A minibinder against a Solirubrobacterales response regulator

The binder covers a patch on a response regulator from Solirubrobacterales, made up of one helix face, a nearby loop and the start of another helix. Leucines, prolines and other nonpolar side chains lie there among charged residues.

Target sequence: MSRVLVVDDDPDIVDLLRLRLELAGHTVRTASNGELGWEAILDEVPDLAVLDVSMPRLDGLSLTRRLRGHAETAGLPILVLTAAVQTADAENAIAAGATAYAKKPFSPKALALRVQAMLEDPGA

Starting minibinder, 65 residues: SDLLRELKERLEGLPISDNFEQEYMDLLSAFKEIVSGAKSREERAEMFKVFDRAYDRIQARRAAR

Here is the predicted structure of the unmutated complex.
């Protein structure tokens, strides 16, 4: 049982991820933009965060950088979701400090397996 | 269950298009409308299997092009 935060401004994606990750046995919180995501993380640091890149107010790469610069969250496993199909987008996610990335569209099953693997190997 | 049958019929009835992004968004929207009515973990698990199968069909068409 792990605590996962999902931050995405698309309610369909948020609902899909929440339901799939809850099915896997995780406790899931959600936020609809980067600033709300930041506030939720400061309130209770999760075991893993799933961050969409394209969000209003504070985008997912900017949120990733902010989390890496904050001592209490600097080691937080972060999975970034991107709509981008080019290599530069993957490089931007890693440069911002993401632990891993996945592109949209995605398989809910594959994403849940990725989240579980990231939680089981926190030193990776 | 009645919801699972409805889901299968709804996803099988989605239009096929050259726009994979639209197909995925149509799949996601239809799934969201029905899965919220699920009353057990087992029913939700079966619904995700239906979703996964539909997703795999979309990806298979994309890979064949």
């Amino acid at each position: 049982m792990s605590r996962v935060l999902v931050v995405d401004d698309d309610p369909d994606i948020v609902d899909l991820l929440r339901l799939r990750l809850e099915l896997a046995g995780h406790t899931v919180r959600t936020a609809s933009n980067g600033e709300l995501g930041w506030e939720a993380i400061l309130d209770e640091v999760p075991d893993l965060a799933v961050l969409d890149v394209s969000m209003p107010r504070l985008d997912g790469l900017s949120l990733t950088r902010r989390l890496r610069g904050h001592a209490e969250t600097a080691g937080l496993p972060i999975l970034v979701l991107t709509a981008a199909v080019q290599t530069a987008d993957a490089e931007n996610a890693i440069a911002a400090g993401a632990t891993a990335y996945a592109k949209k569209p995605f398989s809910p099953k594959a994403l849940a397996l990725r989240v579980q693997a990231m939680l089981e190997d926190p030193g990776a | 269950s009645d919801l699972l049958r409805e889901l299968k019929e709804r996803l099988e009835g989605l239009p096929i298009s050259d726009n994979f992004e639209q197909e995925y968004m149509d799949l996601l929207s239809a799934f969201k409308e029905i899965v919220s009515g699920a009353k057990s973990r087992e029913e939700r698990a079966e619904m995700f299997k239906v979703f996964d199968r539909a997703y795999d069909r979309i990806q298979a068409r994309r890979a064949a092009r």

All structures and binding outcomes here are computed predictions, not experimental measurements.

The target's helix face carries Asp12, Ile13, Asp15, Leu16, Leu19, Arg20 and Leu23, and the adjoining stretch runs from Pro105 to Lys109. The binder meets them with its second and third helices. Each mutant is made from the running best, initially the starting design, and compared with it. Edited residues always belong to the binder.

The first mutant changes Phe48 to Val and Tyr55 to Asn in the third helix. Phe48 lies among target Leu16, Leu19, Arg20, Leu23 and Pro108, and Tyr55 rests on target Phe106 and Ser107. The predicted verdict is a greatly impaired binder. No reliable bound structure emerges. Losing both rings probably removes much of the packing surface, though their shares cannot be separated.

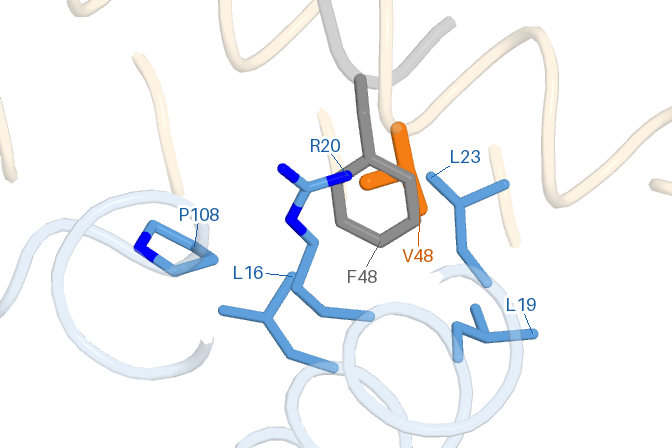
Phe48 to Val is shown with the old side chain in gray, the new one in orange, and target Leu16, Leu19, Arg20, Leu23 and Pro108 in blue. These views use one predicted model apiece and draw its polar contacts as dashes; the text counts only contacts that most of the models share.

The next mutant pairs Phe48 to Tyr with Val35 to Tyr, at a second-helix position that grazes target Leu19. These edits are expected to make a far looser binder. Its placement on the target is uncertain. A hydroxyl may be costly to bury among the leucines around position 48, or a ring at 35 may crowd the interface.

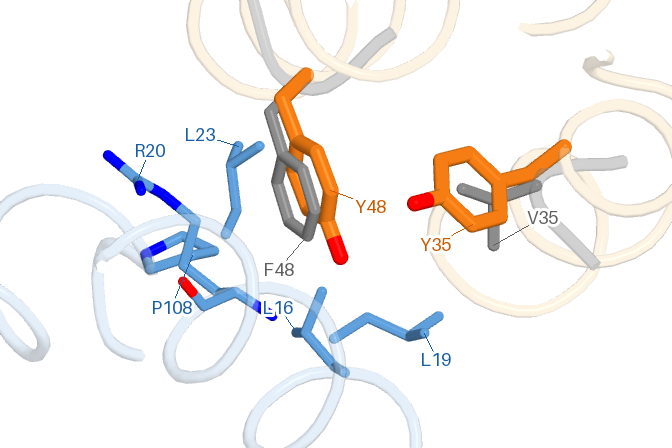
Phe48 to Tyr and Val35 to Tyr are shown with target Leu16, Leu19, Arg20, Leu23 and Pro108.

Another mutant combines Asn19 to Asp, in a loop, with Gln22 to Arg and Leu28 to Val in the second helix. Only Leu28 has steady partners, target Asp12, Ile13 and Leu16. The edits are predicted to make the design bind much better, and all are carried forward. Val28 keeps Asp12 and Leu16, while binder Met25 takes over Ile13. Binder Tyr24 gains packing against target Phe106, and binder Asp52 against target Lys109. The smaller valine may let the helices settle more snugly, although the other edits could also contribute.

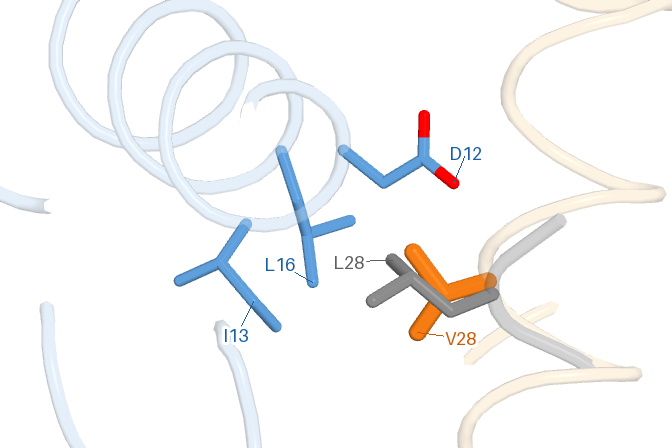
Leu28 to Val is shown with target Asp12, Ile13 and Leu16.

Phe20 to Leu, Phe48 to Met and Phe51 to Tyr come together. Phe20, in the second helix, touches target Pro105, while Phe51 shares target Leu16 and Pro108 with Phe48, a helical turn away. So edited, the binder is expected to bind much less strongly. Leu20 and Tyr51 retain their partners, but Met48 loses Leu16 and Pro108. Binder Phe31 and Arg44 now reach target Leu19, and binder Asp52 forms a salt bridge with target Arg20. These gains apparently cannot offset the missing ring at 48 or the added hydroxyl at 51.

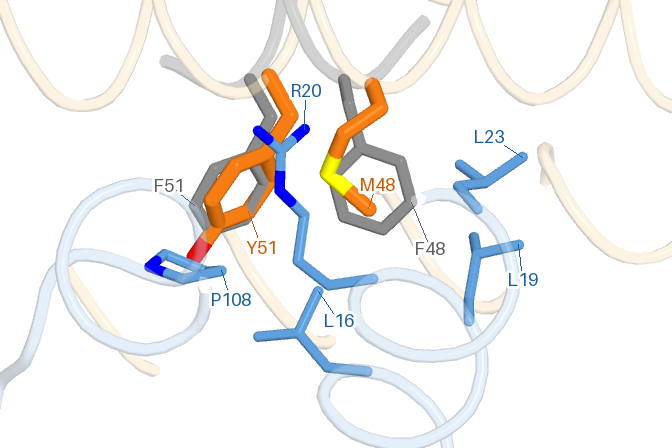
Phe48 to Met and Phe51 to Tyr are shown with target Leu16, Leu19, Arg20, Leu23 and Pro108.

Phe31 to Tyr alters a second-helix ring lying on target Leu16, and Tyr55 to His alters the ring beside target Phe106 and Ser107. In sum, the pair is a large predicted setback. The complex cannot be modelled with confidence. Both edits make a ring more polar, which may raise the cost of shedding water on binding.

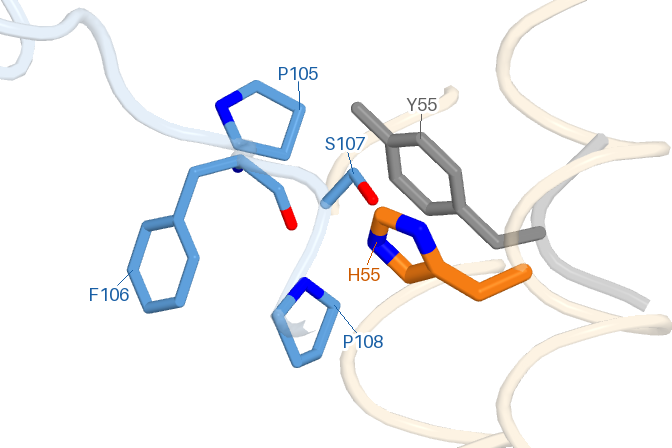
Tyr55 to His is shown with target Pro105, Phe106, Ser107 and Pro108.

The next mutant takes Asp2 to Arg, in the first helix and without a steady target partner, and Phe20 to Thr, replacing the ring on target Pro105. The computed verdict is an improved binder, and both edits are kept. Neither new residue contacts the target steadily, but binder Tyr55 now lies against Pro105 and hydrogen bonds to its backbone. Removing the ring may give the tyrosine better access, though an effect of the charge reversal cannot be excluded.

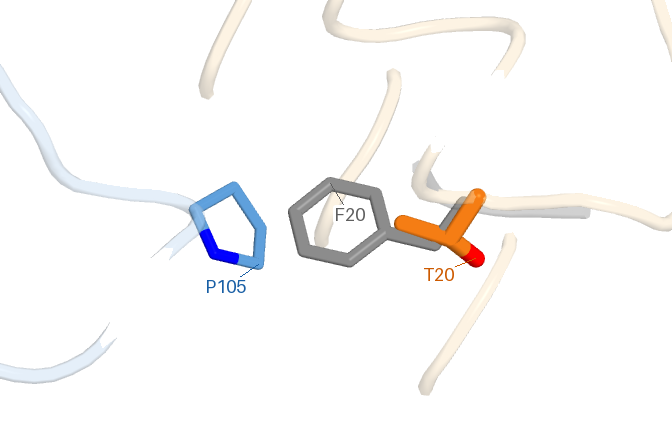
Phe20 to Thr is shown with target Pro105.

Met25 to Lys and Lys32 to Asn both fall in the second helix. Met25 touches target Ile13, and Lys32 forms salt bridges with target Asp12 and Asp15. The pair is predicted to make a tighter binder, which becomes the running best. Lys25 has no lasting contact, while Asn32 hydrogen bonds to the backbone of Asp12. Exposed salt bridges often yield little once desolvation and lost flexibility are paid for, so a short amide may serve better here.

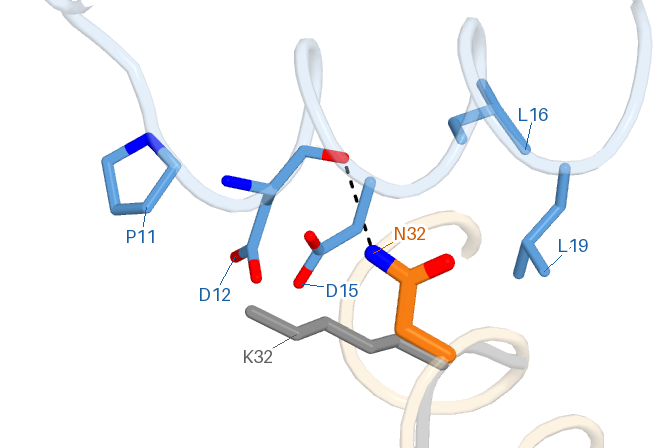
Lys32 to Asn is shown with target Asp12, Asp15 and their neighbours.

Phe48 to Tyr returns, in the hollow lined by the target's leucines, now with Asp52 to Tyr. Asp52, in the third helix, only brushes target Ser107, Pro108 and Lys109 at this stage. As modelled, the edits make the design bind far worse. No dependable pose is found. The hydroxyl at 48 is again a suspect, but so is the bulk at 52.

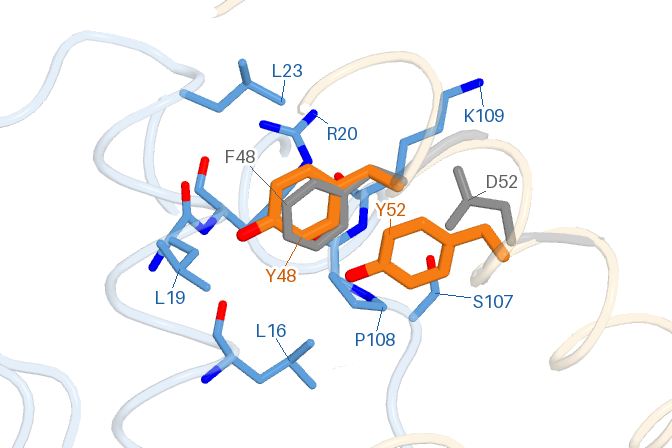
Phe48 to Tyr and Asp52 to Tyr are laid onto the earlier design's pose, with target residues including Leu16, Arg20, Leu23, Pro108 and Lys109.

Phe48 to Val and Phe51 to Gln replace both rings that share target Leu16 and Pro108. With these edits, the binder is predicted to bind far less strongly. It finds no well-defined position on the target. A short branch and a polar amide presumably cannot cover this nonpolar surface as the phenylalanines do.

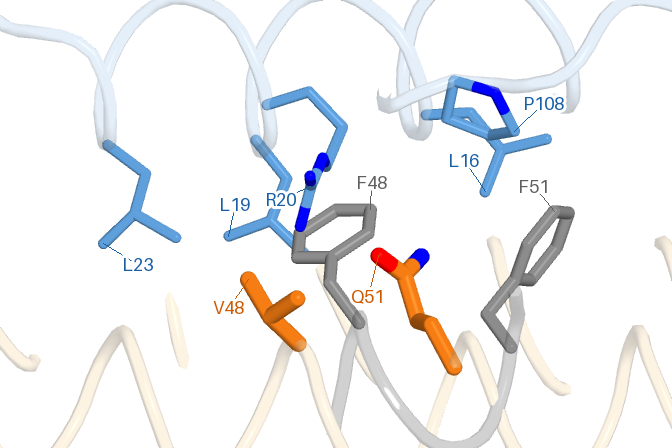
Phe48 to Val and Phe51 to Gln are shown with target Leu16, Leu19, Arg20, Leu23 and Pro108.

The next mutant reverts Thr20 to Phe and Val28 to Leu, and changes Tyr24 to Phe between them. Thr20 skims target Pro105, and Val28 touches target Asp12 and Leu16. Tyr24 lies on target Pro105 and Phe106, hydrogen bonding to the latter's backbone. Overall, the prediction is a setback. Phe20 regains Pro105, Phe24 and Leu28 reach target Ile13, and binder Val35 meets target Leu19. However, the hydrogen bond disappears and binder Tyr55 no longer packs against Pro105, losses that may outweigh the extra nonpolar contact.

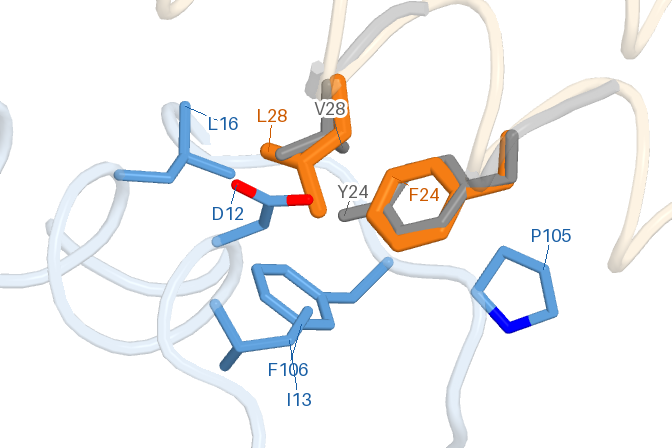
Tyr24 to Phe and Val28 to Leu are shown with target Asp12, Ile13, Leu16, Pro105 and Phe106.

Tyr55 to Phe comes with Arg62 to Lys, further along the third helix. Tyr55 covers target Pro105, Phe106 and Ser107 and bonds to the Pro105 backbone, whereas Arg62 has no regular partner. The predicted verdict is an equivalent binder, and the running best stands. Phe55 keeps the packing without the hydrogen bond, suggesting that the ring matters more here than the hydroxyl.

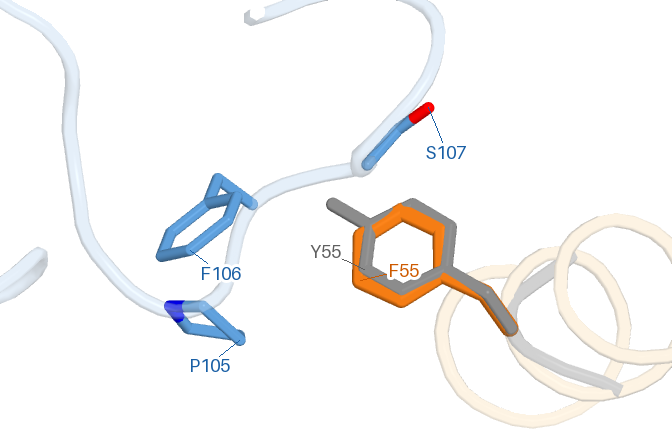
Tyr55 to Phe is shown with target Pro105, Phe106 and Ser107.

Val28 to Ile enlarges the residue on target Asp12 and Leu16, and Asp52 to Tyr enlarges the one at the edge of target Ser107, Pro108 and Lys109. The expected result is a much looser binder. No trustworthy complex is obtained. Both mutants carrying Tyr52 fare this way, which hints at crowding there, but neither isolates it.

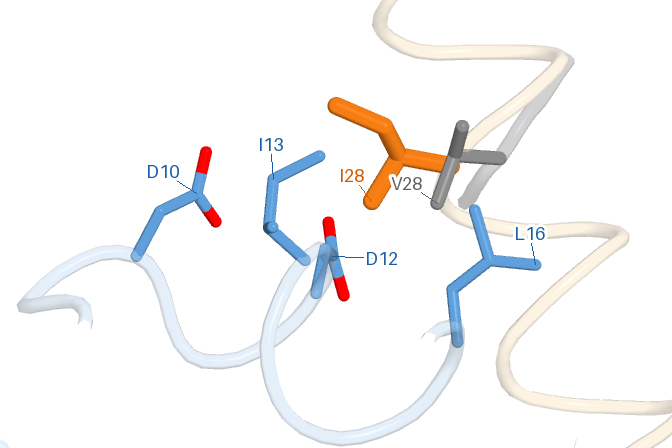
Val28 to Ile is laid onto the earlier design's pose, with target Asp10, Asp12, Ile13 and Leu16.

Tyr24 to Phe, removing the hydroxyl bonded to target Phe106, is now paired with Phe51 to Ala, removing the ring on target Leu16 and Pro108. The computation has this mutant binding worse. Phe24 keeps its packing and adds target Ile13, while Ala51 has no steady contact. Binder Thr20 meets target Pro105, binder Lys25 forms a salt bridge with target Asp10, and binder Asp52 bonds to the backbone of target Lys109. These additions seem insufficient to replace what is removed.

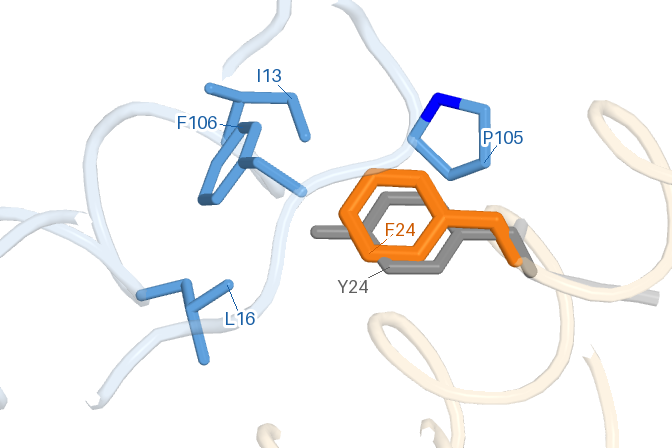
Tyr24 to Phe is shown with target Ile13, Leu16, Pro105 and Phe106.

Lys8 to Arg changes a first-helix residue outside the interface, and Tyr24 to Trp enlarges the ring on target Pro105 and Phe106. Edited this way, the binder is predicted to bind about as strongly, and neither edit is kept. Trp24 preserves the packing and the Phe106 backbone bond and extends to target Ile13 and Lys104. Binder Lys25 pairs with target Asp10, and binder Asn32 gains a hydrogen bond to target Asp12. The indole NH probably stands in for the tyrosine hydroxyl, as phenylalanine cannot.

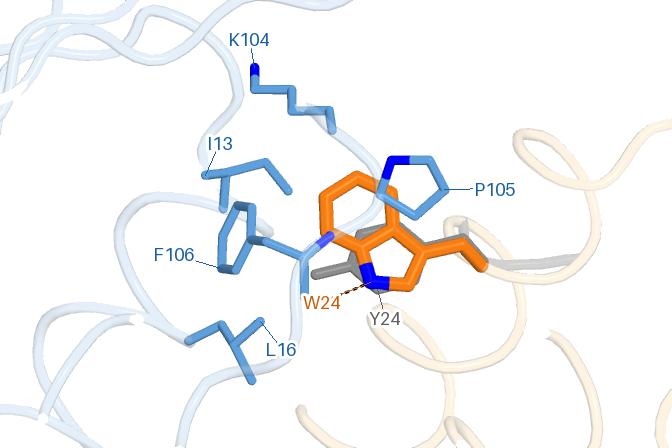
Tyr24 to Trp is shown with target Ile13, Leu16, Lys104, Pro105 and Phe106.

Asn32 to Lys replaces the amide bonded to the backbone of target Asp12, and Lys39 to Arg changes a loop residue with no persistent target contact. Together they amount to a predicted setback. Lys32 restores its salt bridges with target Asp12 and Asp15 in place of the backbone bond, and binder Lys25 pairs with target Asp10. Since the loop edit is conservative, the likeliest reading is that position 32 prefers asparagine despite the nearby acids.

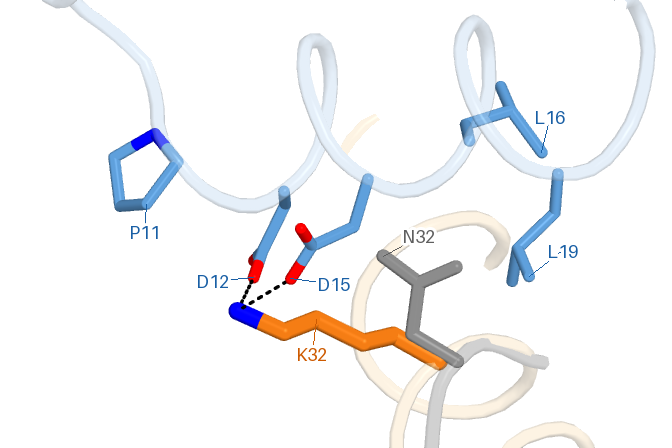
Asn32 to Lys is shown with target Asp12, Asp15 and their neighbours.

Phe51 to Leu, Asp52 to Glu and Arg62 to Phe all lie in the third helix. Phe51 rests on target Leu16 and Pro108, Asp52 lightly touches the target around Pro108, and Arg62 is outside the interface. The computed verdict is a severely impaired binder. Glu52 forms a salt bridge with target Arg20 and lies against target Lys109, bonding to its backbone. Leu51, however, scarcely reaches its partners, and binder Tyr24 and Tyr55 lose packing against target Phe106 and Pro105, respectively. The new polar links may come at the expense of the aromatic fit.

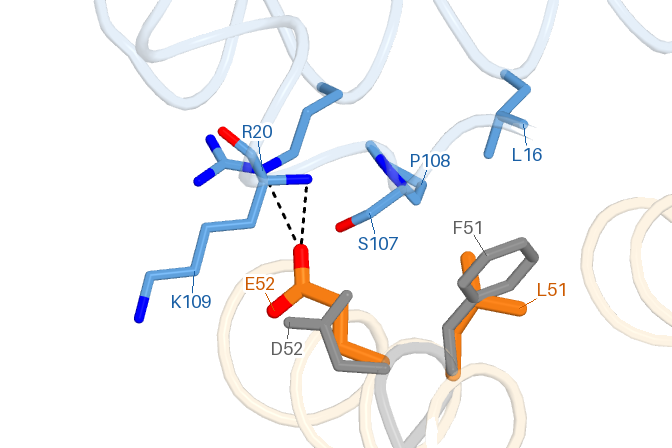
Asp52 to Glu and Phe51 to Leu are shown with target Leu16, Arg20, Ser107, Pro108 and Lys109.

Phe51 to Ala again removes the ring from target Leu16 and Pro108, this time alongside Arg62 to Leu. The pair is predicted to make a far looser binder. Its bound arrangement is unresolved. A gap at 51 is a plausible cause, though the contacts do not explain why this mutant suffers more than the earlier one with Ala51.

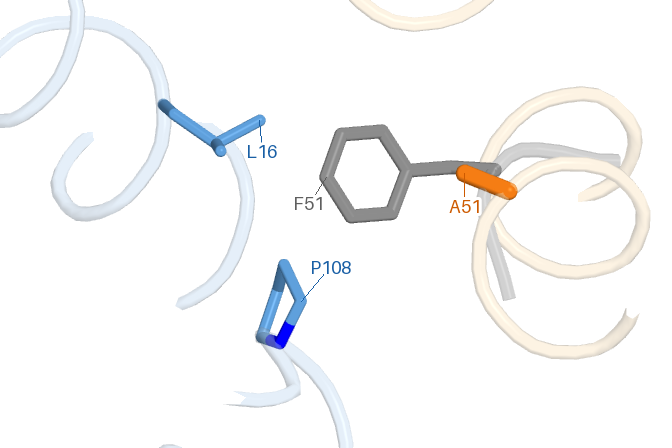
Phe51 to Ala is shown with target Leu16 and Pro108.

The best design overall carries Asp2 to Arg, Asn19 to Asp, Phe20 to Thr, Gln22 to Arg, Met25 to Lys, Leu28 to Val and Lys32 to Asn. It is predicted to bind far better than the starting design, and its interface is modelled with confidence.

Final sequence: SRLLRELKERLEGLPISDDTEREYKDLVSAFNEIVSGAKSREERAEMFKVFDRAYDRIQARRAAR

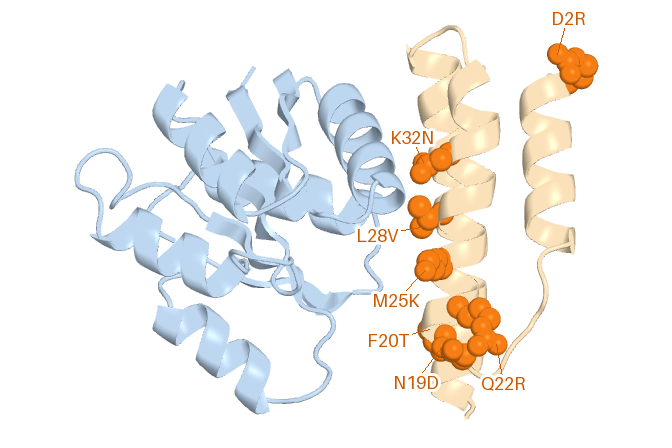
The whole final complex is shown with the target in pale blue, the binder in pale orange and the side chains that differ from the start as orange spheres.

Against this target, the predictions favor a nonpolar aromatic core. Binder Phe31, Phe48 and Phe51 gather around target Leu16, with Phe48 reaching across to target Leu23, where binder Arg41 and Ala45 also sit. Every mutant that shrinks, replaces or hydroxylates one of these rings is predicted to bind worse, although each carries other edits too. Along the target loop, the predictions favor an aromatic hydrogen-bond donor, Tyr or Trp, at binder position 24, and Tyr or Phe at 55.

Around these rings, the favored binder side chains are compact: Thr20, Val28, Asn32 and Asp52. The predictions argue against enlarging them, and against trading aromatic packing or the backbone hydrogen bonds from positions 24 and 32 for additional salt bridges.